Q: The target is a bacterial carrier domain-containing protein, with this sequence: MEIKEKLALLEEEVLDMAAGELKPETALEDIDTWDSMAALSLIVLMEDKFSKKLTRDNLRTFVTVQDILNFMG

The starting nanobody, numbered sequentially along its chain, is: QVQLQESGGGLVQAGGSLRLSCKASGITGDDFVMTWYRQAPGKERELVALISYDGRSFTVDSVKGRFTISRDNVQNTVYLEMNNLKPEDTAVYYCNALDILADIDYWGQGTQVTVSS

Here is the predicted structure of the unmutated complex.
């Protein structure tokens, strides 16, 4: 899956953001829609689309969108 | 002190309905996601449904169309409406409040749901 497709999934399914707004260097704390519901949606997305089990310990290490992209593989 | 108290479980015939309630007290933030889990004997606890403070919700595929999660923020109560119940829905149902970004969660004691054929 290409990086643009990964970003689009995050914008639409996790963060409720307009297309093209999200960049790898964007800090999660600067995203108004990054909340506990978004984090849980990301856990679900990682398992359903990427077959990755995202743990709460993993989430605590994430600072930027790039960290999410790295976990996606 | 945060307390979660489930109610509404019981014995019901297949095809029947139940409404579970989870009364939450002592929760003071709005970034808690309220969740229903269930655990059948000899199985792992599994997610059923979750709902955010502002009403965004998700229900797992196995119960989609049959179970509905909702909340009343004035009463601090979360509901699970369970319709068209099947024997495989038999489990202890647990309420959970989770602020995952703060790494804080609370669990209720559980309520038994038994669906007979």
């Amino acid at each position: 899956m290409e990086i643009k497709e990964k970003l689009a999934l995050l914008e639409e399914e996790v963060l409720d953001m307009a297309a093209g707004e999200l960049k790898p260097e964007t800090a999660l704390e600067d995203i108004d829609t990054w909340d506990s519901m978004a984090a849980l949606s990301l856990i679900v997305l990682m398992e359903d689309k990427f077959s990755k089990k995202l743990t709460r310990d993993n989430l605590r290490t994430f600072v930027t969108v790039q960290d999410i992209l790295n976990f996606m593989g | 002190q945060v307390q979660l108290q489930e109610s509404g479980g019981g014995l019901v015939q297949a095809g029947g309905s139940l409404r579970l309630s989870c009364k939450a007290s002592g929760i003071t933030g709005d970034d808690f996601v309220m969740t229903w889990y269930r655990q059948a004997p000899g199985k792992e606890r599994e997610l059923v449904a979750l709902i955010s403070y502002d009403g965004r919700s998700f229900t797992v595929d196995s119960v989609k169309g049959r179970f509905t999660i909702s909340r009343d923020n004035v009463q601090n109560t979360v509901y699970l409406e369970m319709n068209n119940l099947k024997p495989e829905d038999t489990a202890v149902y647990y309420c959970n409040a989770l602020d995952i970004l703060a790494d804080i969660d609370y669990w209720g004691q559980g309520t038994q749901v038994t669906v007979s054929s």

A: All structures and binding outcomes here are computed predictions, not measurements.

Q: What do the binder mutations F58->K and D99->N do?

A: They are predicted to be harmless but no improvement, so the starting sequence remains the working design. F58 only grazes target V44, whereas K58 hydrogen bonds to target S41 and the E13 backbone. However, the pose shifts and position 99 loses its hydrogen bond to target S36, perhaps offsetting the gain.

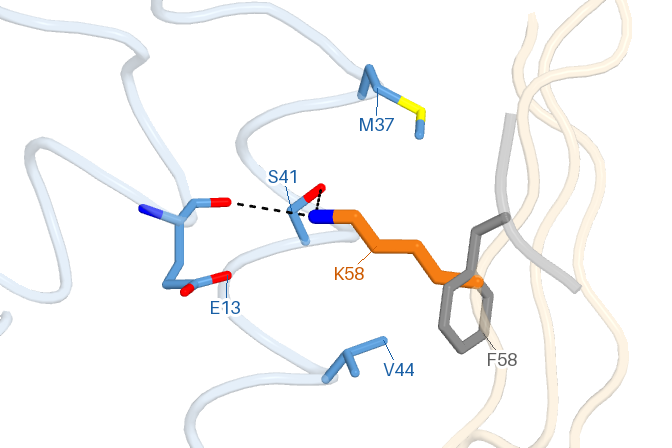
F58->K, with the old side chain gray, the new one orange, and target E13, M37, S41 and V44 blue. Only one of the repeated predictions is pictured each time, with dashes for its possible hydrogen bonds; the description keeps to bonds found in a majority of the models.

Q: What about F58->K with I51->M?

A: This pair is expected to help and enters the working design. K58 again bonds to the backbone of target E13 and now forms a salt bridge with its acidic side chain, which phenylalanine cannot do. Position 51 has no stable target contact before or after, though an indirect contribution is possible.

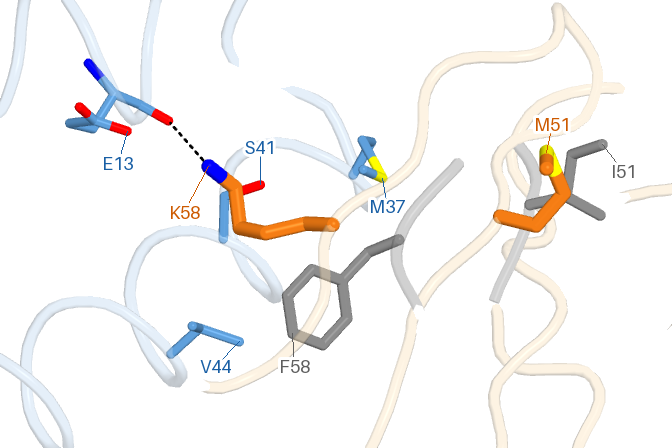
F58->K and I51->M, with target E13, M37, S41 and V44.

Q: How do L50->Y, R56->A, L98->W and I100->T fare?

A: They are predicted to be harmful. The new aromatic rings touch more of the target, but binder R56 gives up its salt bridge to target D35, and T100 lacks isoleucine's packing against target L40, R56 and L59. Those losses may outweigh the gains.

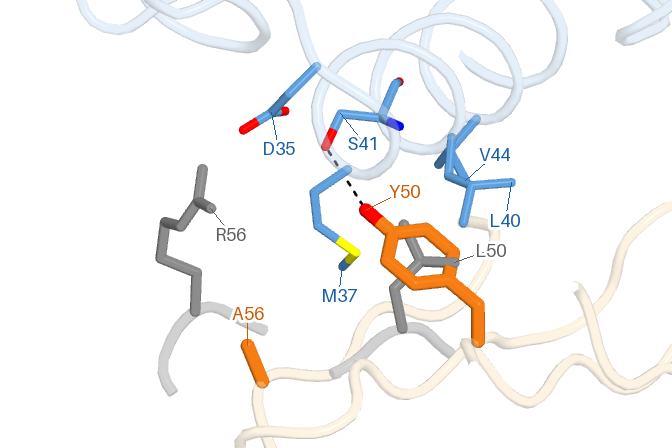
L50->Y and R56->A, with target D35, M37, L40 and S41.

Q: And D54->S, D99->N, L101->F and D103->N?

A: The set is predicted to be helpful and is carried forward. F101 keeps leucine's contacts with target W34, D35 and A39 and reaches L59, suggesting that a ring fills this largely hydrophobic patch better. N103 trades salt bridges to target R56 and R60 for a hydrogen bond and packing, while S54 and N99 only brush the target. No single mutation can take the credit.

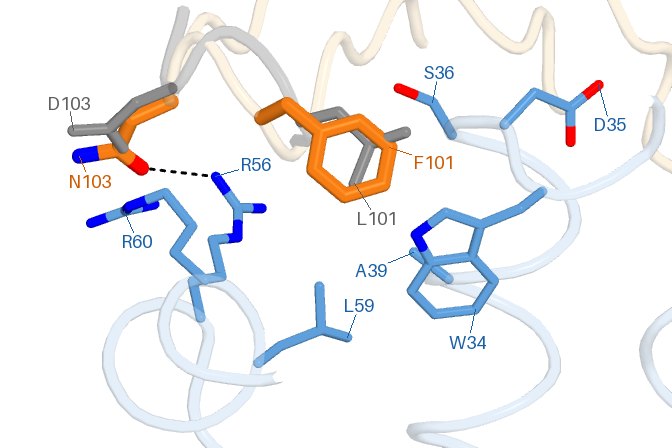
L101->F and D103->N, with target W34, A39, R56, L59 and R60.

Q: What happens with V33->M, L98->F and F101->W?

A: These are expected to hurt badly, and no reliable complex emerges. The old residues lie against target M37, L40 and W34, respectively. Each replacement is larger, so crowding is a plausible cause.

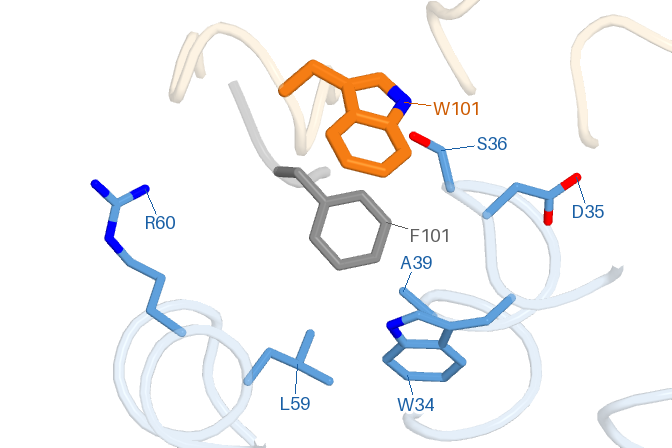
F101->W, with target W34, D35, A39 and L59.

Q: What about V33->A, L98->V and N103->D?

A: This candidate is expected to help and becomes the working design. A33 still contacts target S36 and M37, V98 eases away from target L40, and D103 regains the salt bridge to target R56. Binder I100 gains packing and K58 bridges to target E13, so the smaller side chains may let the surfaces settle together.

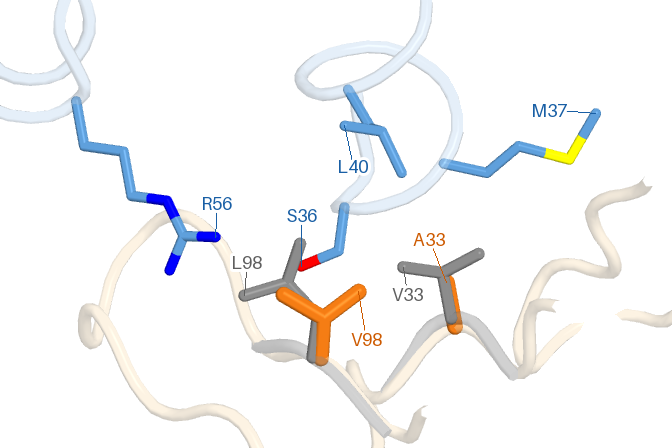
V33->A and L98->V, with target S36, M37, L40 and R56.

Q: What comes of T28->L, D30->S and S57->A?

A: They are predicted to be harmless, without benefit, and are not kept. Binder positions 28 and 30 make no lasting contact, and 57 skims target M37 either way. Binder D31 loses some contacts at no evident cost.

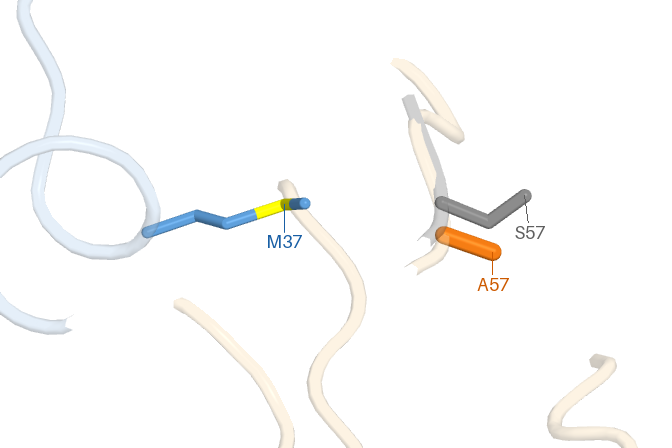
S57->A, with target M37.

Q: And V98->T, N99->F and F101->M?

A: The prediction is that they are very harmful. T98 gains a hydrogen bond to target R56 and F99 stays peripheral, but M101 leaves the patch around target W34 for R60. Losing the ring's packing may be the main cost.

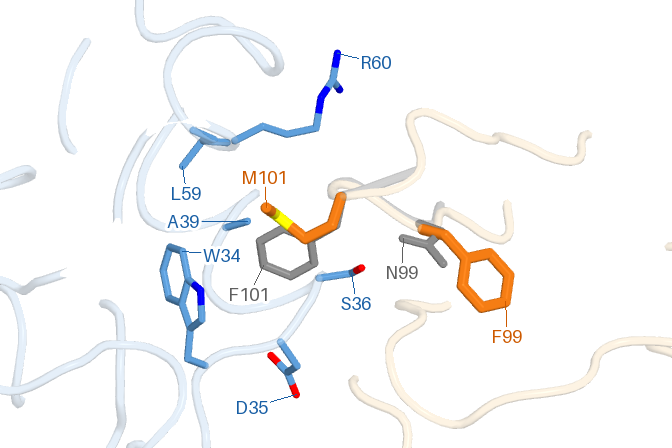
F101->M and N99->F, with target W34, A39, L59 and R60.

Q: How does a candidate with L50->V, R56->Y and D103->L compare?

A: Its mutations are expected to hurt considerably. V50 still meets target M37 and L40, but Y56 loses the salt bridges to target D16 and D35, and L103 loses the one to target R56. Packing seems a poor substitute for these charge pairs.

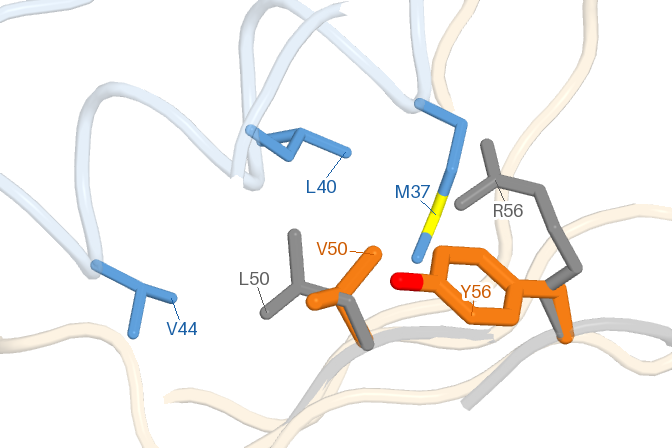
R56->Y and L50->V, with target M37, L40 and V44 and the old binder overlaid on the new pose.

Q: What about K58->F, V98->L, N99->D and F101->L?

A: Together, these returns to starting residues are predicted to be very harmful. L98 recovers packing with target L40 and D99 its hydrogen bond to target S36. Yet F58 loses lysine's bonds to target E13, and L101 retains only target D35 from phenylalanine's patch, apparently a poor trade.

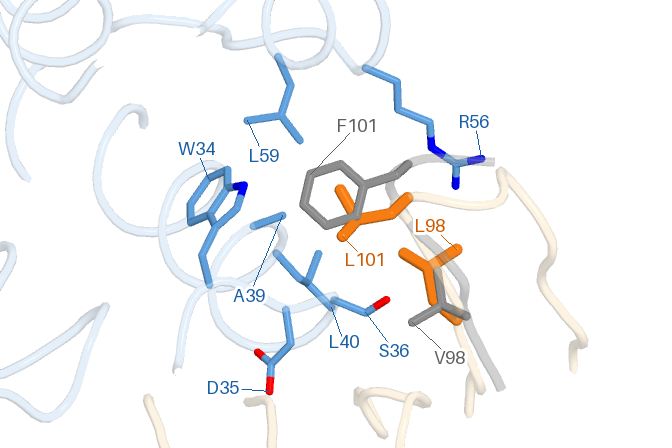
F101->L and V98->L, with target W34, D35, L40 and L59.

Q: And just T28->L with S57->A?

A: The pair is predicted to be harmless, leaving the working design as it is. Position 28 still has no steady partner, and 57 still hardly meets target M37, which may explain the indifference.

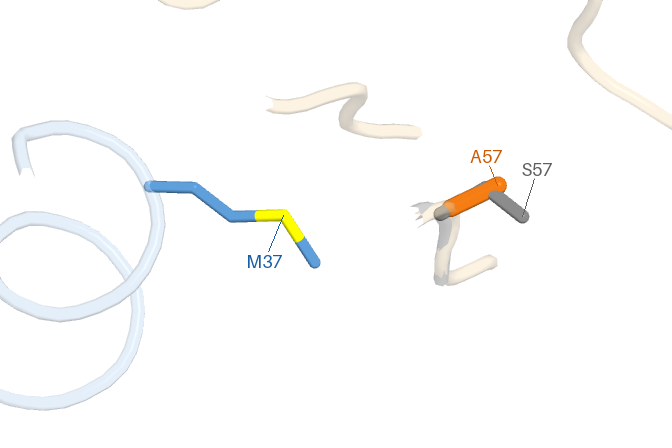
S57->A beside target M37.

Q: What do D31->G, T35->S, R56->S and D105->N do?

A: They are expected to hurt severely, and the binder cannot be placed with confidence. T35 has little contact to lose, but D31 hydrogen bonds to target S36, binder R56 pairs with target D16 and D35, and D105 pairs with target R56. Removing these side chains together probably dismantles much of the polar network.

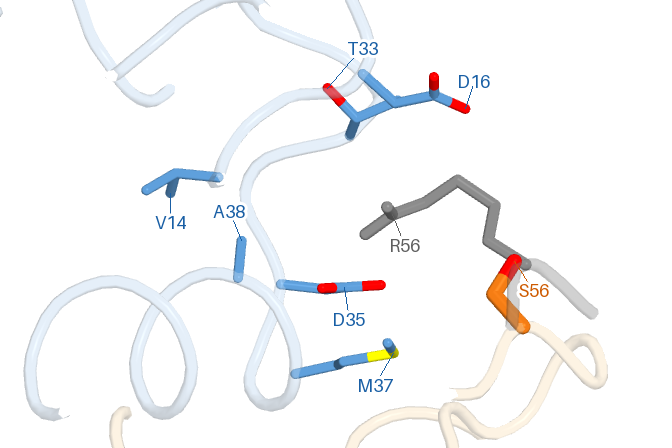
R56->S, with target D16, T33, D35 and M37.

Q: How about S52->H, R56->S and N99->S?

A: This combination is predicted to be harmful. H52 meets target M37 more loosely than serine does, and position 99 stays marginal. S56 seems too short to reach target D16, T33 and D35, and it has no charge to attract the acids.

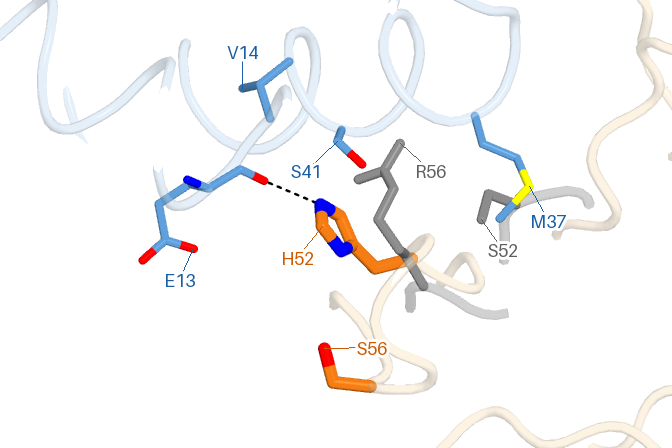
R56->S and S52->H, with target V14, M37 and S41 and the old binder overlaid on the new pose.

Q: And D30->S with S57->A?

A: They are expected neither to help nor to hurt, and are left out. Position 30 stays without a stable contact, and the light touch of 57 on target M37 persists.

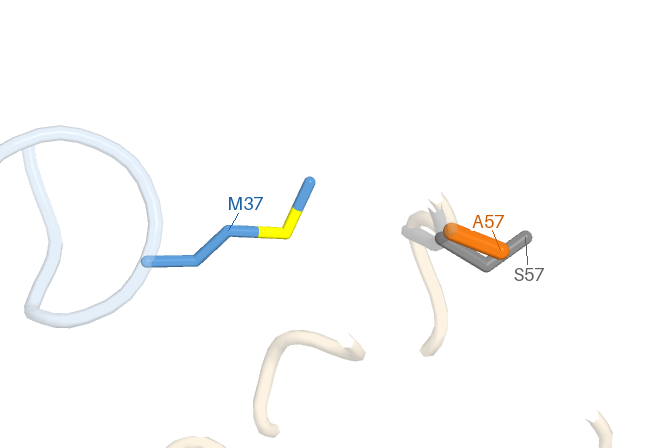
S57->A near target M37.

Q: What follows from S57->I, I100->R and F101->N?

A: They are predicted to be highly harmful, with no trustworthy pose. In the working design, I100 and F101 together cover target W34, A39, L40 and L59. Charged or polar replacements probably suit that greasy surface poorly, and R100 could also be repelled by target R56 and R60.

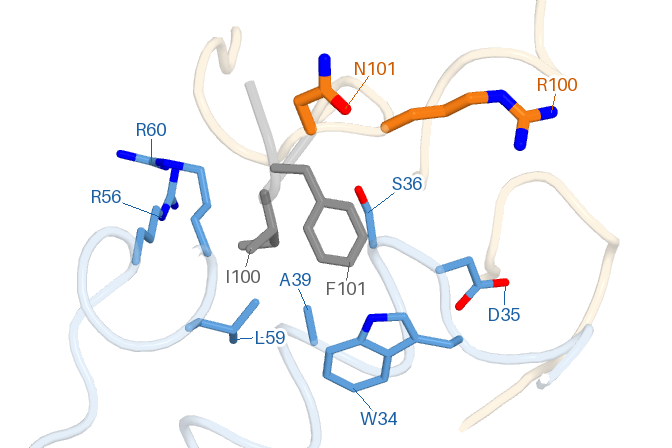
I100->R and F101->N overlaid on the earlier pose, with target W34, A39, R56, L59 and R60.

Q: What about D31->N, A33->S, D103->F and D105->Q?

A: These are expected to hurt greatly, and the new contacts are too uncertain to describe. A likely cause is that neither F103 nor Q105 can replace the aspartates' salt bridges to target R56, although the mutations beside target S36 may contribute.

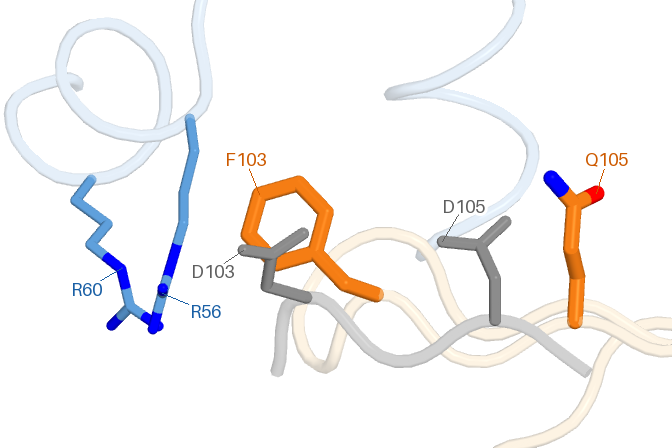
D103->F and D105->Q, with target R56 and R60.

Q: And A33->E, L50->I, S52->T and D103->E?

A: The set is predicted to be very harmful and yields no dependable complex. Binder A33, L50 and S52 all rest against target M37, where a charged glutamate or differently branched side chains may fit badly. E103 keeps its charge but alters its reach.

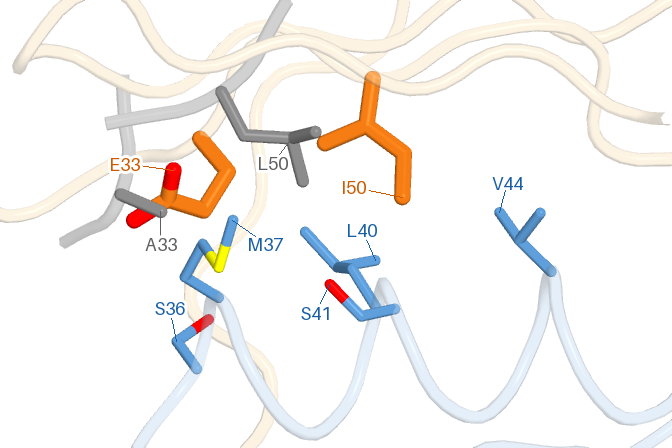
A33->E and L50->I, with target S36, M37 and L40.

Q: How do D31->G, S52->L and R56->L turn out?

A: They are expected to hurt a great deal. The pose shifts, G31 keeps only a backbone hydrogen bond to target S36, and L52 merely grazes target M37. L56 holds none of arginine's contacts, again suggesting that the target's acids need a positive partner.

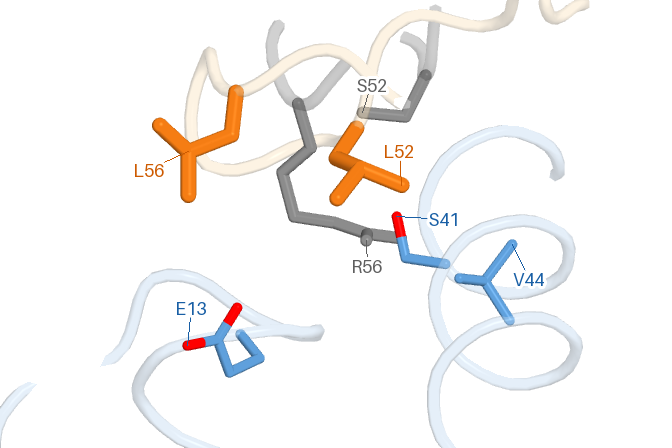
R56->L and S52->L, with target E13, S41 and V44 and the old binder overlaid on the new pose.

Q: What about F101->S and D103->N?

A: The pair is predicted to be harmful. S101 abandons the patch around target W34, and N103 loses the salt bridge to target R56. Since an earlier working design carries N103, the missing ring is the likelier cause.

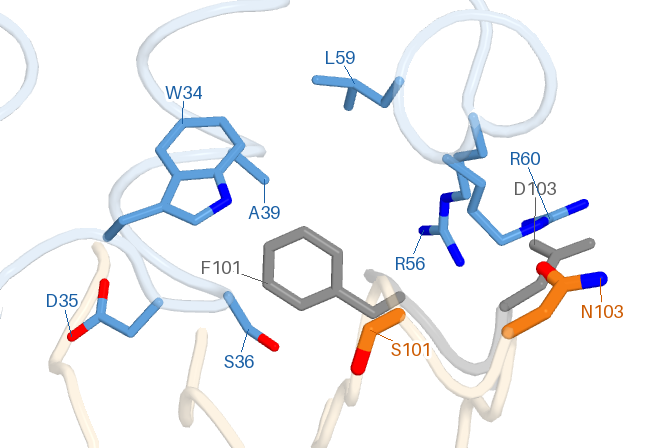
F101->S and D103->N, with target W34, A39, R56, L59 and R60.

Q: Which design comes out best overall?

A: The one carrying V33->A, I51->M, D54->S, F58->K, L98->V, D99->N and L101->F. Together these are predicted to be very helpful relative to the start, and the interface is modelled with confidence. Its sequence is: QVQLQESGGGLVQAGGSLRLSCKASGITGDDFAMTWYRQAPGKERELVALMSYSGRSKTVDSVKGRFTISRDNVQNTVYLEMNNLKPEDTAVYYCNAVNIFADIDYWGQGTQVTVSS

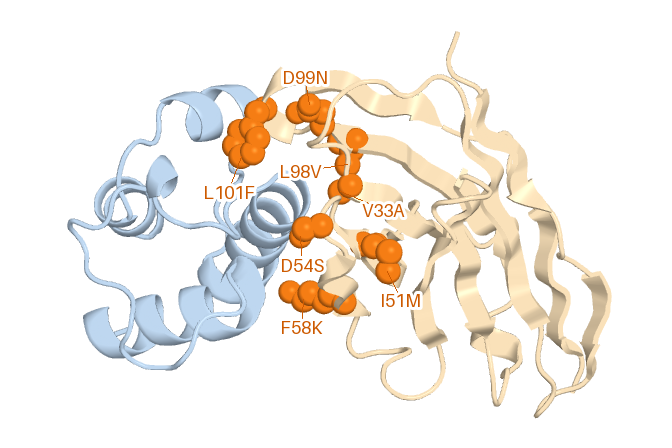
The whole final complex, with the target pale blue, the binder pale orange, and side chains that differ from the start as orange spheres.

Q: What does this target want from a binder?

A: The predictions favor a hydrophobic center flanked by matching charges. In CDR3, I100 and F101 cover target W34, A39, L40 and L59. A small residue at binder position 33 joins L50 and S52 around target M37, while binder D31 hydrogen bonds to target S36. On one flank, positive R56 and K58 in CDR2 meet target D16, D35 and E13. On the other, binder D103 and D105 pair with target R56.

The predictions argue against removing binder R56, making positions 100 and 101 polar, enlarging 33, 98 and 101 together, or dropping both acids at 103 and 105. Binder positions 28 and 30, and alanine at 57, appear tolerant. Because every candidate combines mutations, these preferences for individual positions remain inferences.